Biochemist: How does an antibody grip a surface that mixes greasy methionine and aromatic side chains with polar and charged ones? The target is the saposin B-type domain of dog pulmonary surfactant-associated protein B.

Its sequence is: QESKCQLCMFVTTQAGNHSEQATPQAIRQACLSSWLDRQKCEQFVEQHMPRLQTLASGGRDAHTTCQALGACRTTF

The starting Fv, numbered sequentially along each chain, is: VH: EVQLVQSGAEVKKPGESLKISCKGSGYIWPLYYIGWVRQMPGKGLEWMGIIYTFKGIIRYSPSFQGQVTISADKSITTAYLQWSSLKASDTAMYYCARWNVDPSEDSEHWGQGTLVTVSS VL: DIVMTQTPLSSPVTLGQPASISCRSSQSLPDRDGNTLLYWLQQRPGQPPRLLIYEASNRASGVPDRFSGSGAGTDFTLKISRVEAEDVGVYYCMQRSEKSQTFGGGTKVEIK

The predicted pose of the binder on its target:
């Protein structure tokens, strides 16, 4: 079963790249992946929008974004 | 059940190419990354590199940058390690291992290993 | 890269006695809420490695209570409270940073 950290990493990676802004549409569309539980992914995304968009759009990589969101625990 | 099944042992000559595989099953492939680890005969473990399967981003250990190619095929949940020209010093056991992108989990798994022997 | 130095290289132990393995990193490994990415692996003879300890001190599933990990910063320890015959093998520490992953050189535990 997917953790909050895994969901965050997946959606932020799928929705954007290192230097482009992620749109709310792109973030939500990441949940249409056949790899994920769609309902759980959508609940996660809706719970954390718009903060997720703001963090993902700041040029941060996925792990940094997800740490700042509180979905992943701090690493280095 | 989580499994990482590696391709079989190889006996090769110097200068030959080789591609070995690690097929994952029983888990959600893109939520983990796959690392390759070398263990030379009688020696310790060395990270060769990792592939972040959710975007295919590859990070090589500096010692192995330019020496091997790591790749993956999402459609068959398989990671690969390949050499364009083998050397006798490539004789080793090669393991694949998967690690959760969430570091707070204890969900690491290892393949059974692929023995590669390179000799004339 | 972060260099991981293990001592001792070999630890012969009488059956039923404790063993202690040290791992030192060349840089401080950050810790927030117990998130030090320091791992201990066991490799029994002829087998692939397996995870014993994650995040410095947490036992992986199915790992006996006799194994414990501790430490922070640059100094980490794996202890086996009472060594059993099945504990023979090589033990590795490993760090997992965003920049790199590195193993210690290994410590061989054997029954004397």
């Amino acid at each position: 079963q997917e953790s909050k950290c895994q969901l965050c990493m997946f959606v932020t990676t799928q929705a954007g790249n290192h230097s482009e802004q992620a749109t709310p549409q792109a973030i939500r569309q990441a949940c249409l992946s056949s790899w994920l539980d769609r309902q759980k992914c959508e609940q996660f995304v809706e719970q954390h929008m718009p903060r997720l968009q703001t963090l993902a759009s700041g040029g941060r990589d996925a792990h940094t974004t997800c740490q700042a969101l509180g979905a992943c625990r701090t690493t280095f | 059940e989580v499994q990482l099944v590696q391709s079989g042992a190889e006996v090769k000559k110097p200068g030959e190419s080789l591609k070995i595989s690690c097929k994952g099953s029983g888990y959600i492939w893109p939520l983990y990354y796959i690392g390759w680890v070398r263990q030379m005969p009688g020696k310790g473990l060395e990270w060769m590199g990792i592939i972040y399967t959710f975007k295919g981003i590859i990070r090589y250990s500096p010692s192995f940058q330019g020496q091997v190619t790591i790749s993956a095929d999402k459609s068959i949940t398989t990671a690969y390690l390949q050499w364009s020209s083998l050397k006798a010093s490539d004789t080793a056991m090669y393991y694949c291992a998967r690690w959760n992108v969430d570091p707070s989990e204890d969900s690491e798994h290892w393949g059974q290993g692929t023995l590669v022997t390179v000799s004339s | 890269d972060i260099v991981m130095t293990q001592t001792p290289l070999s630890s012969p132990v009488t059956l039923g006695q404790p063993a202690s393995i040290s791992c030192r990193s060349s840089q401080s490994l950050p810790d927030r809420d117990g998130n030090t990415l320091l791992y201990w692996l066991q490799q029994r003879p002829g087998q692939p490695p397996r995870l014993l300890i994650y995040e410095a001190s947490n036992r992986a599933s199915g790992v006996p209570d006799r194994f414990s990990g501790s430490g922070a910063g640059t100094d980490f320890t794996l202890k086996i409270s009472r060594v059993e015959a099945e504990d023979v093998g090589v033990y590795y520490c490993m760090q997992r940073s965003e920049k790199s992953q590195t193993f210690g050189g290994g410590t061989k535990v054997e029954i004397k």

Structural biologist: It has to cover the greasy parts without stranding polar groups away from water. Every structure and outcome here is computed, and none is measured.

Biochemist: What happens with heavy Leu31 to Ile plus light Leu29 to Phe?

Structural biologist: The variant ranks worse than the start and has no reliable pose. Heavy Leu31, in CDR-H1, originally lies against target Glu2, Gln6 and Phe10, while light Leu29, in CDR-L1, grazes target Phe76. Either change could be responsible.

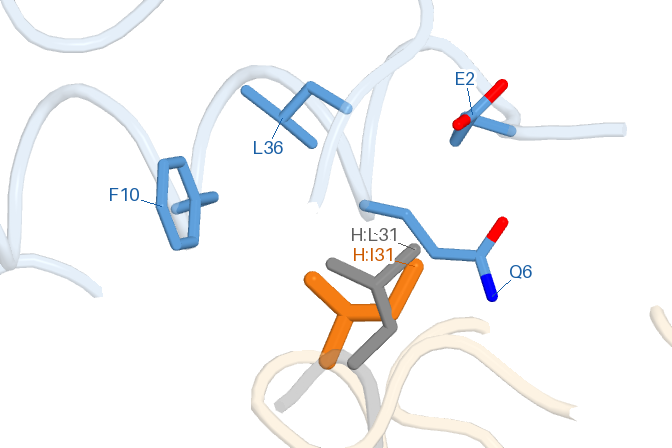
Heavy Leu31 to Ile near target Glu2, Gln6, Phe10 and Leu36, with the old side chain gray, the new orange and the target blue. These views use one predicted model apiece and draw its polar contacts as dashes; a bond that most other predictions lack is treated as absent in the text.

Biochemist: And heavy Phe54 to Leu, in CDR-H2?

Structural biologist: This is expected to be a far stronger binder and becomes the incumbent. Phenylalanine only brushes target Gln14, whereas leucine nestles against Phe10, Thr13 and Gln14. Heavy Tyr52 also reaches target Met9. A smaller, more flexible hydrophobe probably fits this helix better.

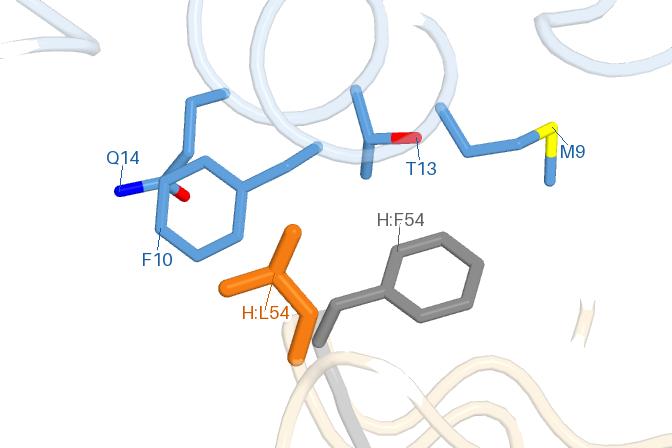
Heavy Phe54 to Leu beside target Met9, Phe10, Thr13 and Gln14.

Biochemist: What about heavy Pro30 to Ala, in CDR-H1?

Structural biologist: It comes out behind in the prediction. Proline touches target Phe10 and Trp35, but alanine keeps only Trp35, apparently too small to span them.

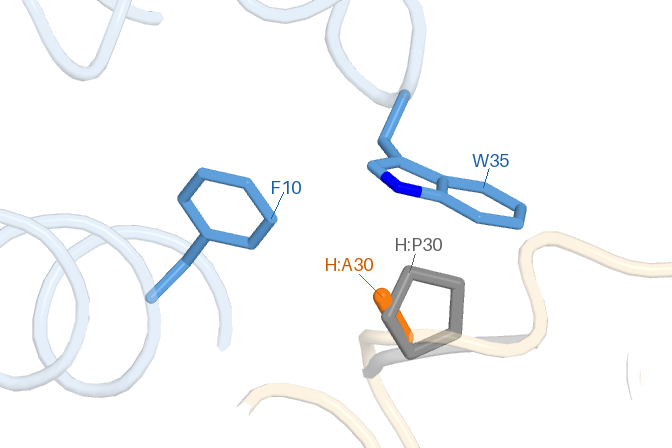
Heavy Pro30 to Ala with target Phe10 and Trp35.

Biochemist: Heavy Glu105 to Asp, in CDR-H3?

Structural biologist: That ranks worse. Neither acid touches the target consistently, so the contacts offer no explanation.

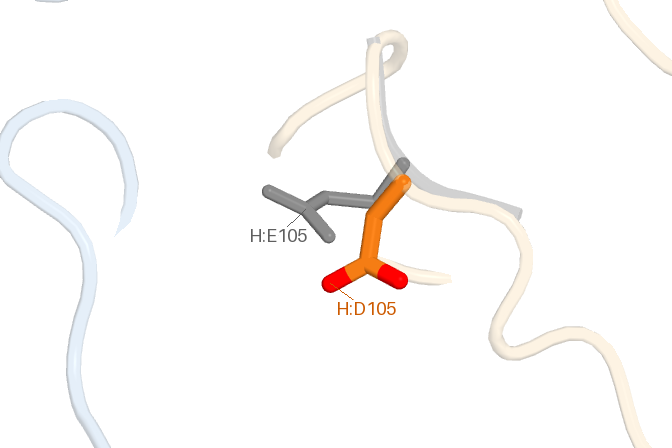
Heavy Glu105 to Asp, with no target residue close enough to draw.

Biochemist: How about heavy Tyr33 to Ser with heavy Pro103 to His?

Structural biologist: By the model, it is far less likely to bind, and its placement is uncertain. In the incumbent, Tyr33 of CDR-H1 skims target Met9 and His63, and Pro103 of CDR-H3 skims target Thr75. Such faint contacts don't explain the drop or single out either change.

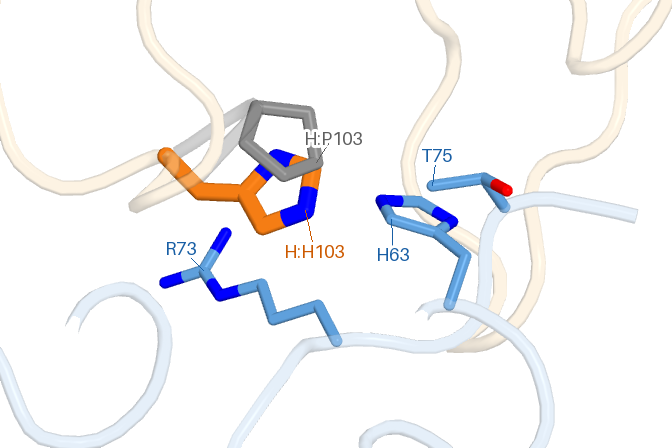
Heavy Pro103 to His, laid onto the earlier pose, near target His63, Arg73 and Thr75.

Biochemist: Heavy Leu31 to Ser?

Structural biologist: It ranks far worse, with no dependable pose. Leucine here covers target Glu2, Gln6, Phe10 and Leu36, and small, polar serine presumably cannot replace that packing.

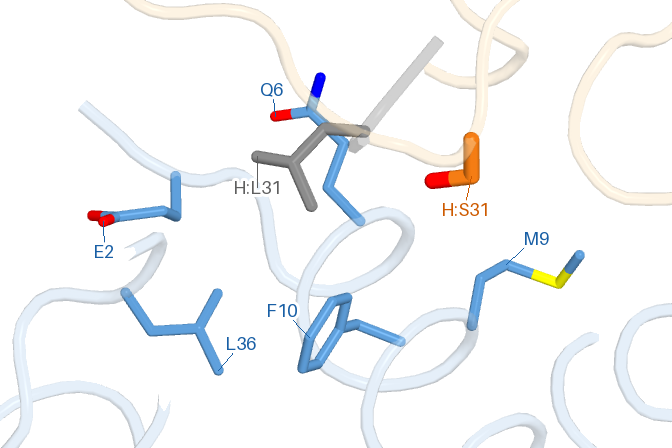
Heavy Leu31 to Ser among target Glu2, Gln6, Met9, Phe10 and Leu36.

Biochemist: Heavy Tyr33 to Ile?

Structural biologist: This falls far behind in the prediction and cannot be placed reliably. Tyrosine's contact with target Met9 and His63 is marginal, so it may also help shape the binding loops.

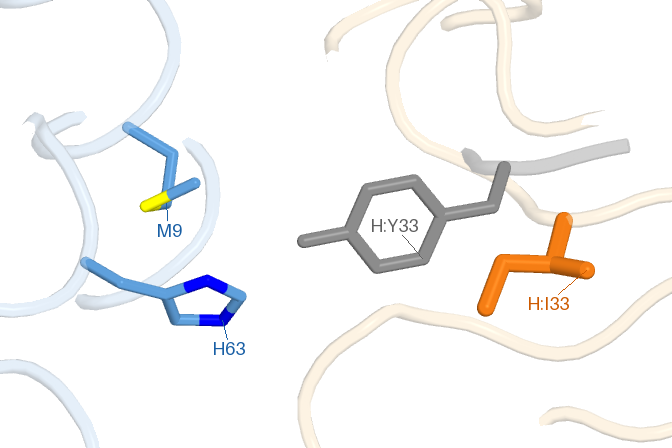
Heavy Tyr33 to Ile near target Met9 and His63.

Biochemist: What does heavy Lys55 to His do in CDR-H2?

Structural biologist: It ranks about the same, so lysine stays. Both touch target Thr13, but histidine trades Gln14 for packing and a hydrogen bond with Asn17, seemingly an even exchange.

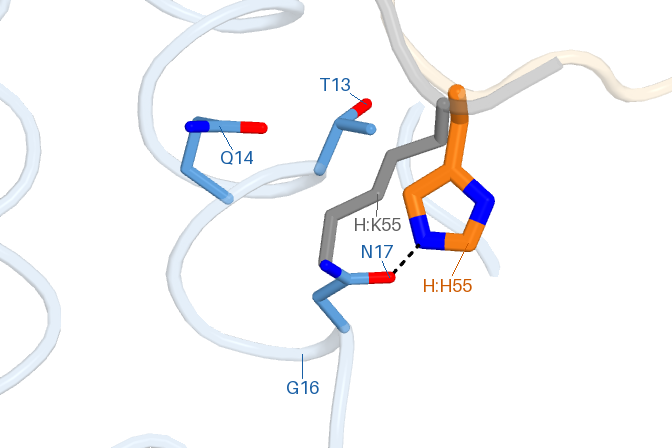
Heavy Lys55 to His beside target Thr13, Gln14 and Asn17.

Biochemist: Heavy Trp29 to Phe, in CDR-H1?

Structural biologist: It comes out ahead in the prediction and is carried forward. Either ring rests on target Trp35. Elsewhere, heavy Tyr52 gains a hydrogen bond to the target's Phe10 backbone, while heavy Asp102 loses one to target Ser3. The smaller ring may let the antibody settle differently.

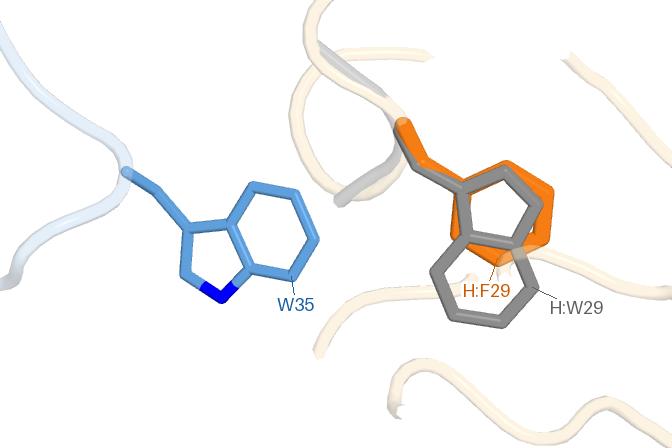
Heavy Trp29 to Phe with target Trp35.

Biochemist: And heavy Tyr52 to Val, in CDR-H2?

Structural biologist: A weaker binder is expected. Tyrosine lies on target Met9 and Thr13 and bonds to the Phe10 backbone, whereas valine just grazes Thr13, probably for lack of reach. Heavy Leu31 also loses its backbone hydrogen bond to target Gln6.

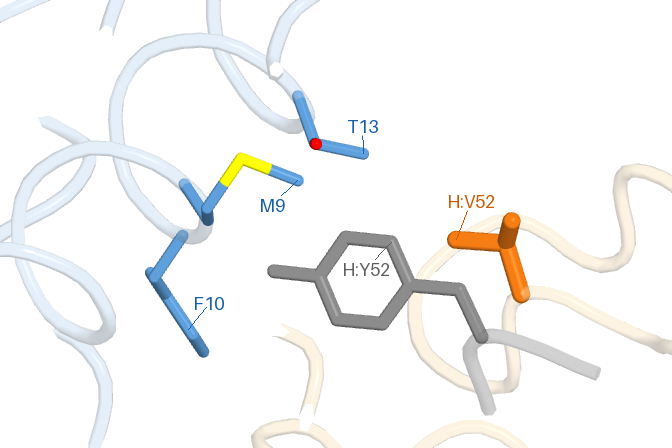
Heavy Tyr52 to Val near target Met9, Phe10 and Thr13.

Biochemist: Heavy Tyr32 to Gln, in CDR-H1?

Structural biologist: The variant ranks far worse and has no trustworthy pose. Tyrosine hydrogen-bonds to target Gln6. Glutamine can make such bonds too, so the ring's bulk or rigidity may matter.

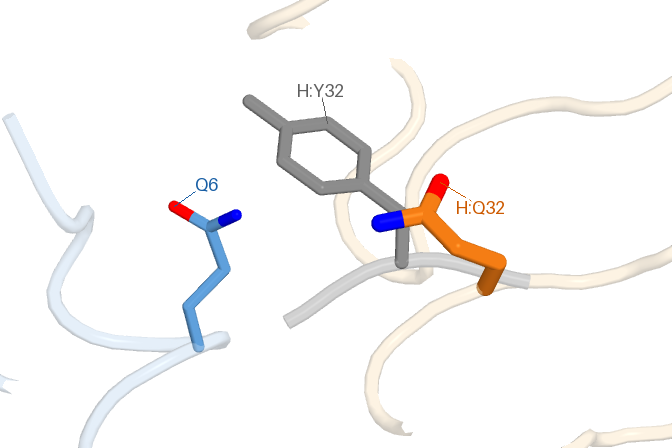
Heavy Tyr32 to Gln beside target Gln6.

Biochemist: What about heavy Ile28 to Arg with heavy Asn100 to Gly?

Structural biologist: The prediction is about level, and neither is kept. In CDR-H1, isoleucine leans on target Glu2 and Trp35. Arginine keeps the Trp35 contact, bonds to its backbone and forms a salt bridge with Glu2. In CDR-H3, glycine gives up asparagine's faint touch on target Gln6. Elsewhere, heavy Ile50 gains target Phe76 while heavy Pro30 loses target Phe10, so gains and losses may cancel.

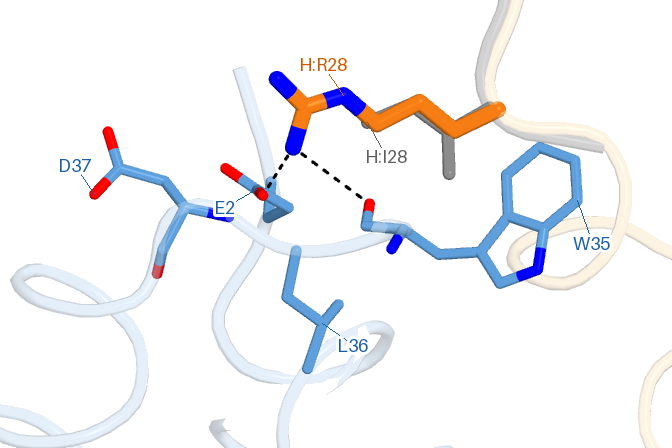
Heavy Ile28 to Arg near target Glu2, Trp35, Leu36 and Asp37.

Biochemist: Heavy Ser104 to Asp with light Arg32 to Tyr?

Structural biologist: This variant is more likely to bind, by the model, and becomes the incumbent. In CDR-H3, aspartate touches target Arg73 less than serine does. In CDR-L1, tyrosine covers target Arg73 and Thr74, where arginine meets only Thr74. Hydrogen bonds appear from heavy Tyr33 to target His63 and from heavy Asp102 to the target's Arg73 backbone. Less positive charge near Arg73 plausibly helps, though neither change can be credited alone.

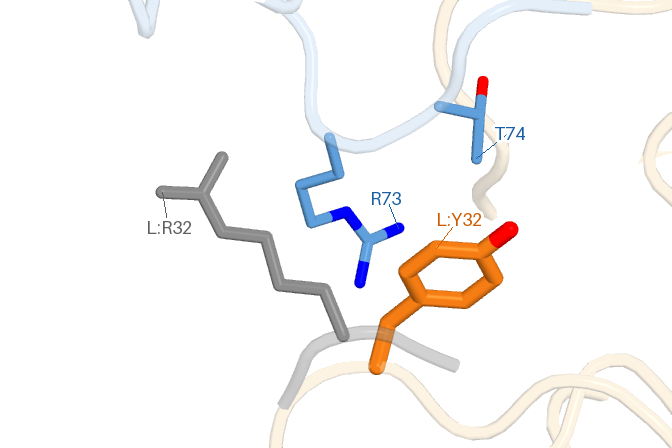
Light Arg32 to Tyr by target Arg73 and Thr74, with the old binder laid onto the new pose.

Biochemist: Heavy Asp102 to Arg with light Glu55 to Ala?

Structural biologist: That is expected to be a far weaker binder, without a settled pose. These acids, in CDR-H3 and CDR-L2, form salt bridges with target Arg73. Removing both and adding a positive charge probably turns attraction into repulsion, but their separate shares are unknown.

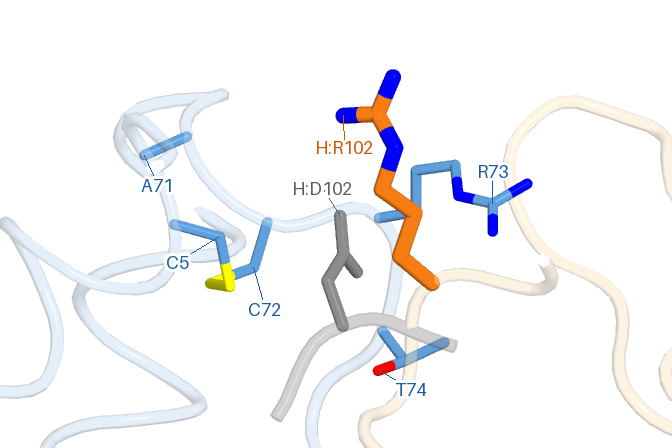
Heavy Asp102 to Arg, laid onto the earlier pose, near target Cys5, Cys72 and Arg73.

Biochemist: Heavy Tyr33 to Phe?

Structural biologist: It ranks far worse. The ring still meets target His63 and Phe76, but the hydrogen bond to His63 goes with the hydroxyl, and heavy Tyr52 and Val101 lose contacts with target Met9. Taken with the serine and isoleucine variants, this suggests that ring and hydroxyl work together.

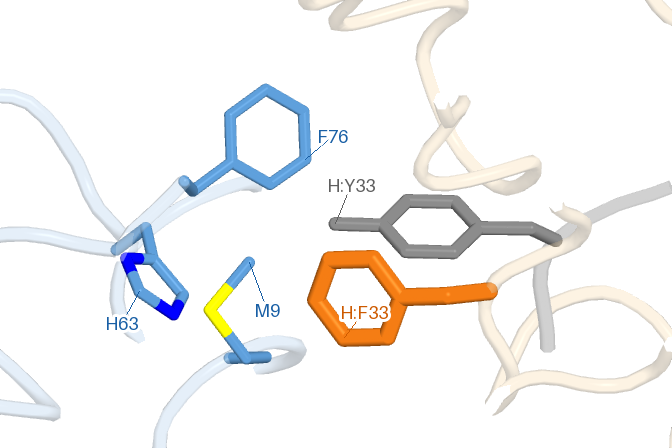
Heavy Tyr33 to Phe among target Met9, His63 and Phe76.

Biochemist: Heavy Pro30 to Ile?

Structural biologist: The prediction puts it far behind. Isoleucine still touches target Phe10 and Trp35, but other contacts shift, and the losses include hydrogen bonds from heavy Tyr52 to target Met9 and heavy Val101 to target His63. Since alanine also trails, proline's backbone constraint may matter alongside its packing.

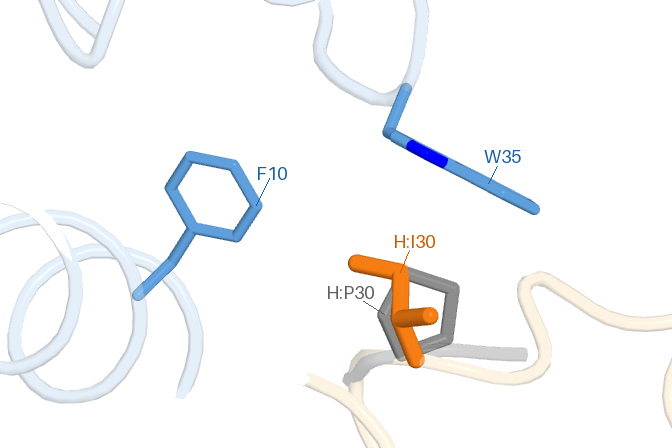
Heavy Pro30 to Ile with target Phe10 and Trp35.

Biochemist: Light Leu37 to Thr, in CDR-L1?

Structural biologist: The ranking is essentially unchanged, so leucine stays. It only brushes target Thr74, and threonine makes no lasting contact, so little seems at stake.

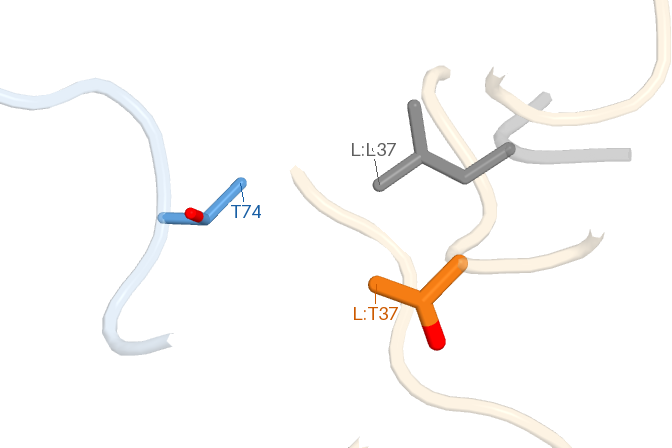
Light Leu37 to Thr near target Thr74.

Biochemist: Which design is best overall?

Structural biologist: The one with heavy Phe54 to Leu, Trp29 to Phe and Ser104 to Asp, plus light Arg32 to Tyr. It ranks far better than the start, with a confidently predicted interface.

Its sequence is: VH: EVQLVQSGAEVKKPGESLKISCKGSGYIFPLYYIGWVRQMPGKGLEWMGIIYTLKGIIRYSPSFQGQVTISADKSITTAYLQWSSLKASDTAMYYCARWNVDPDEDSEHWGQGTLVTVSS VL: DIVMTQTPLSSPVTLGQPASISCRSSQSLPDYDGNTLLYWLQQRPGQPPRLLIYEASNRASGVPDRFSGSGAGTDFTLKISRVEAEDVGVYYCMQRSEKSQTFGGGTKVEIK

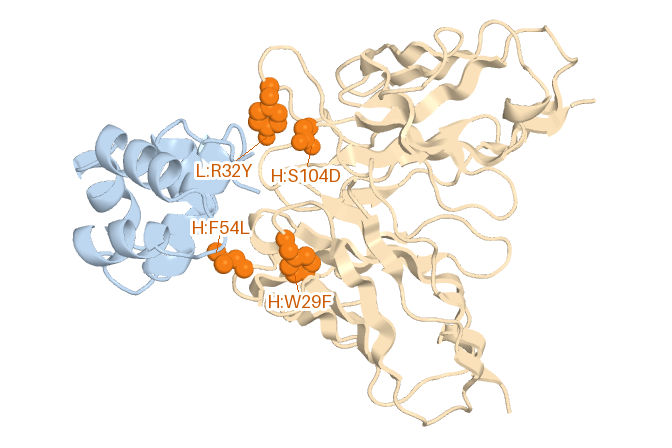
The final complex, with the target pale blue, the binder pale orange and side chains that differ from the start as orange spheres.

Biochemist: So what does this target want?

Structural biologist: The predictions favor compact hydrophobes around target Phe10, namely heavy Pro30, Leu31 and Leu54, and phenylalanine over tryptophan at heavy 29. They favor tyrosines at heavy 32, 33 and 52, hydrogen-bonding respectively to target Gln6, His63 and the backbone of Met9 and Phe10. Around target Arg73, they prefer the acids heavy Asp102 and light Glu55, with heavy Asp104 and light Tyr32, although that evidence comes from paired changes. Heavy 55 and light 37 show some tolerance. The predictions argue against replacing heavy Pro30 or those heavy tyrosines, making heavy 31 small and polar, shortening heavy Glu105, or turning the acidic patch facing target Arg73 positive.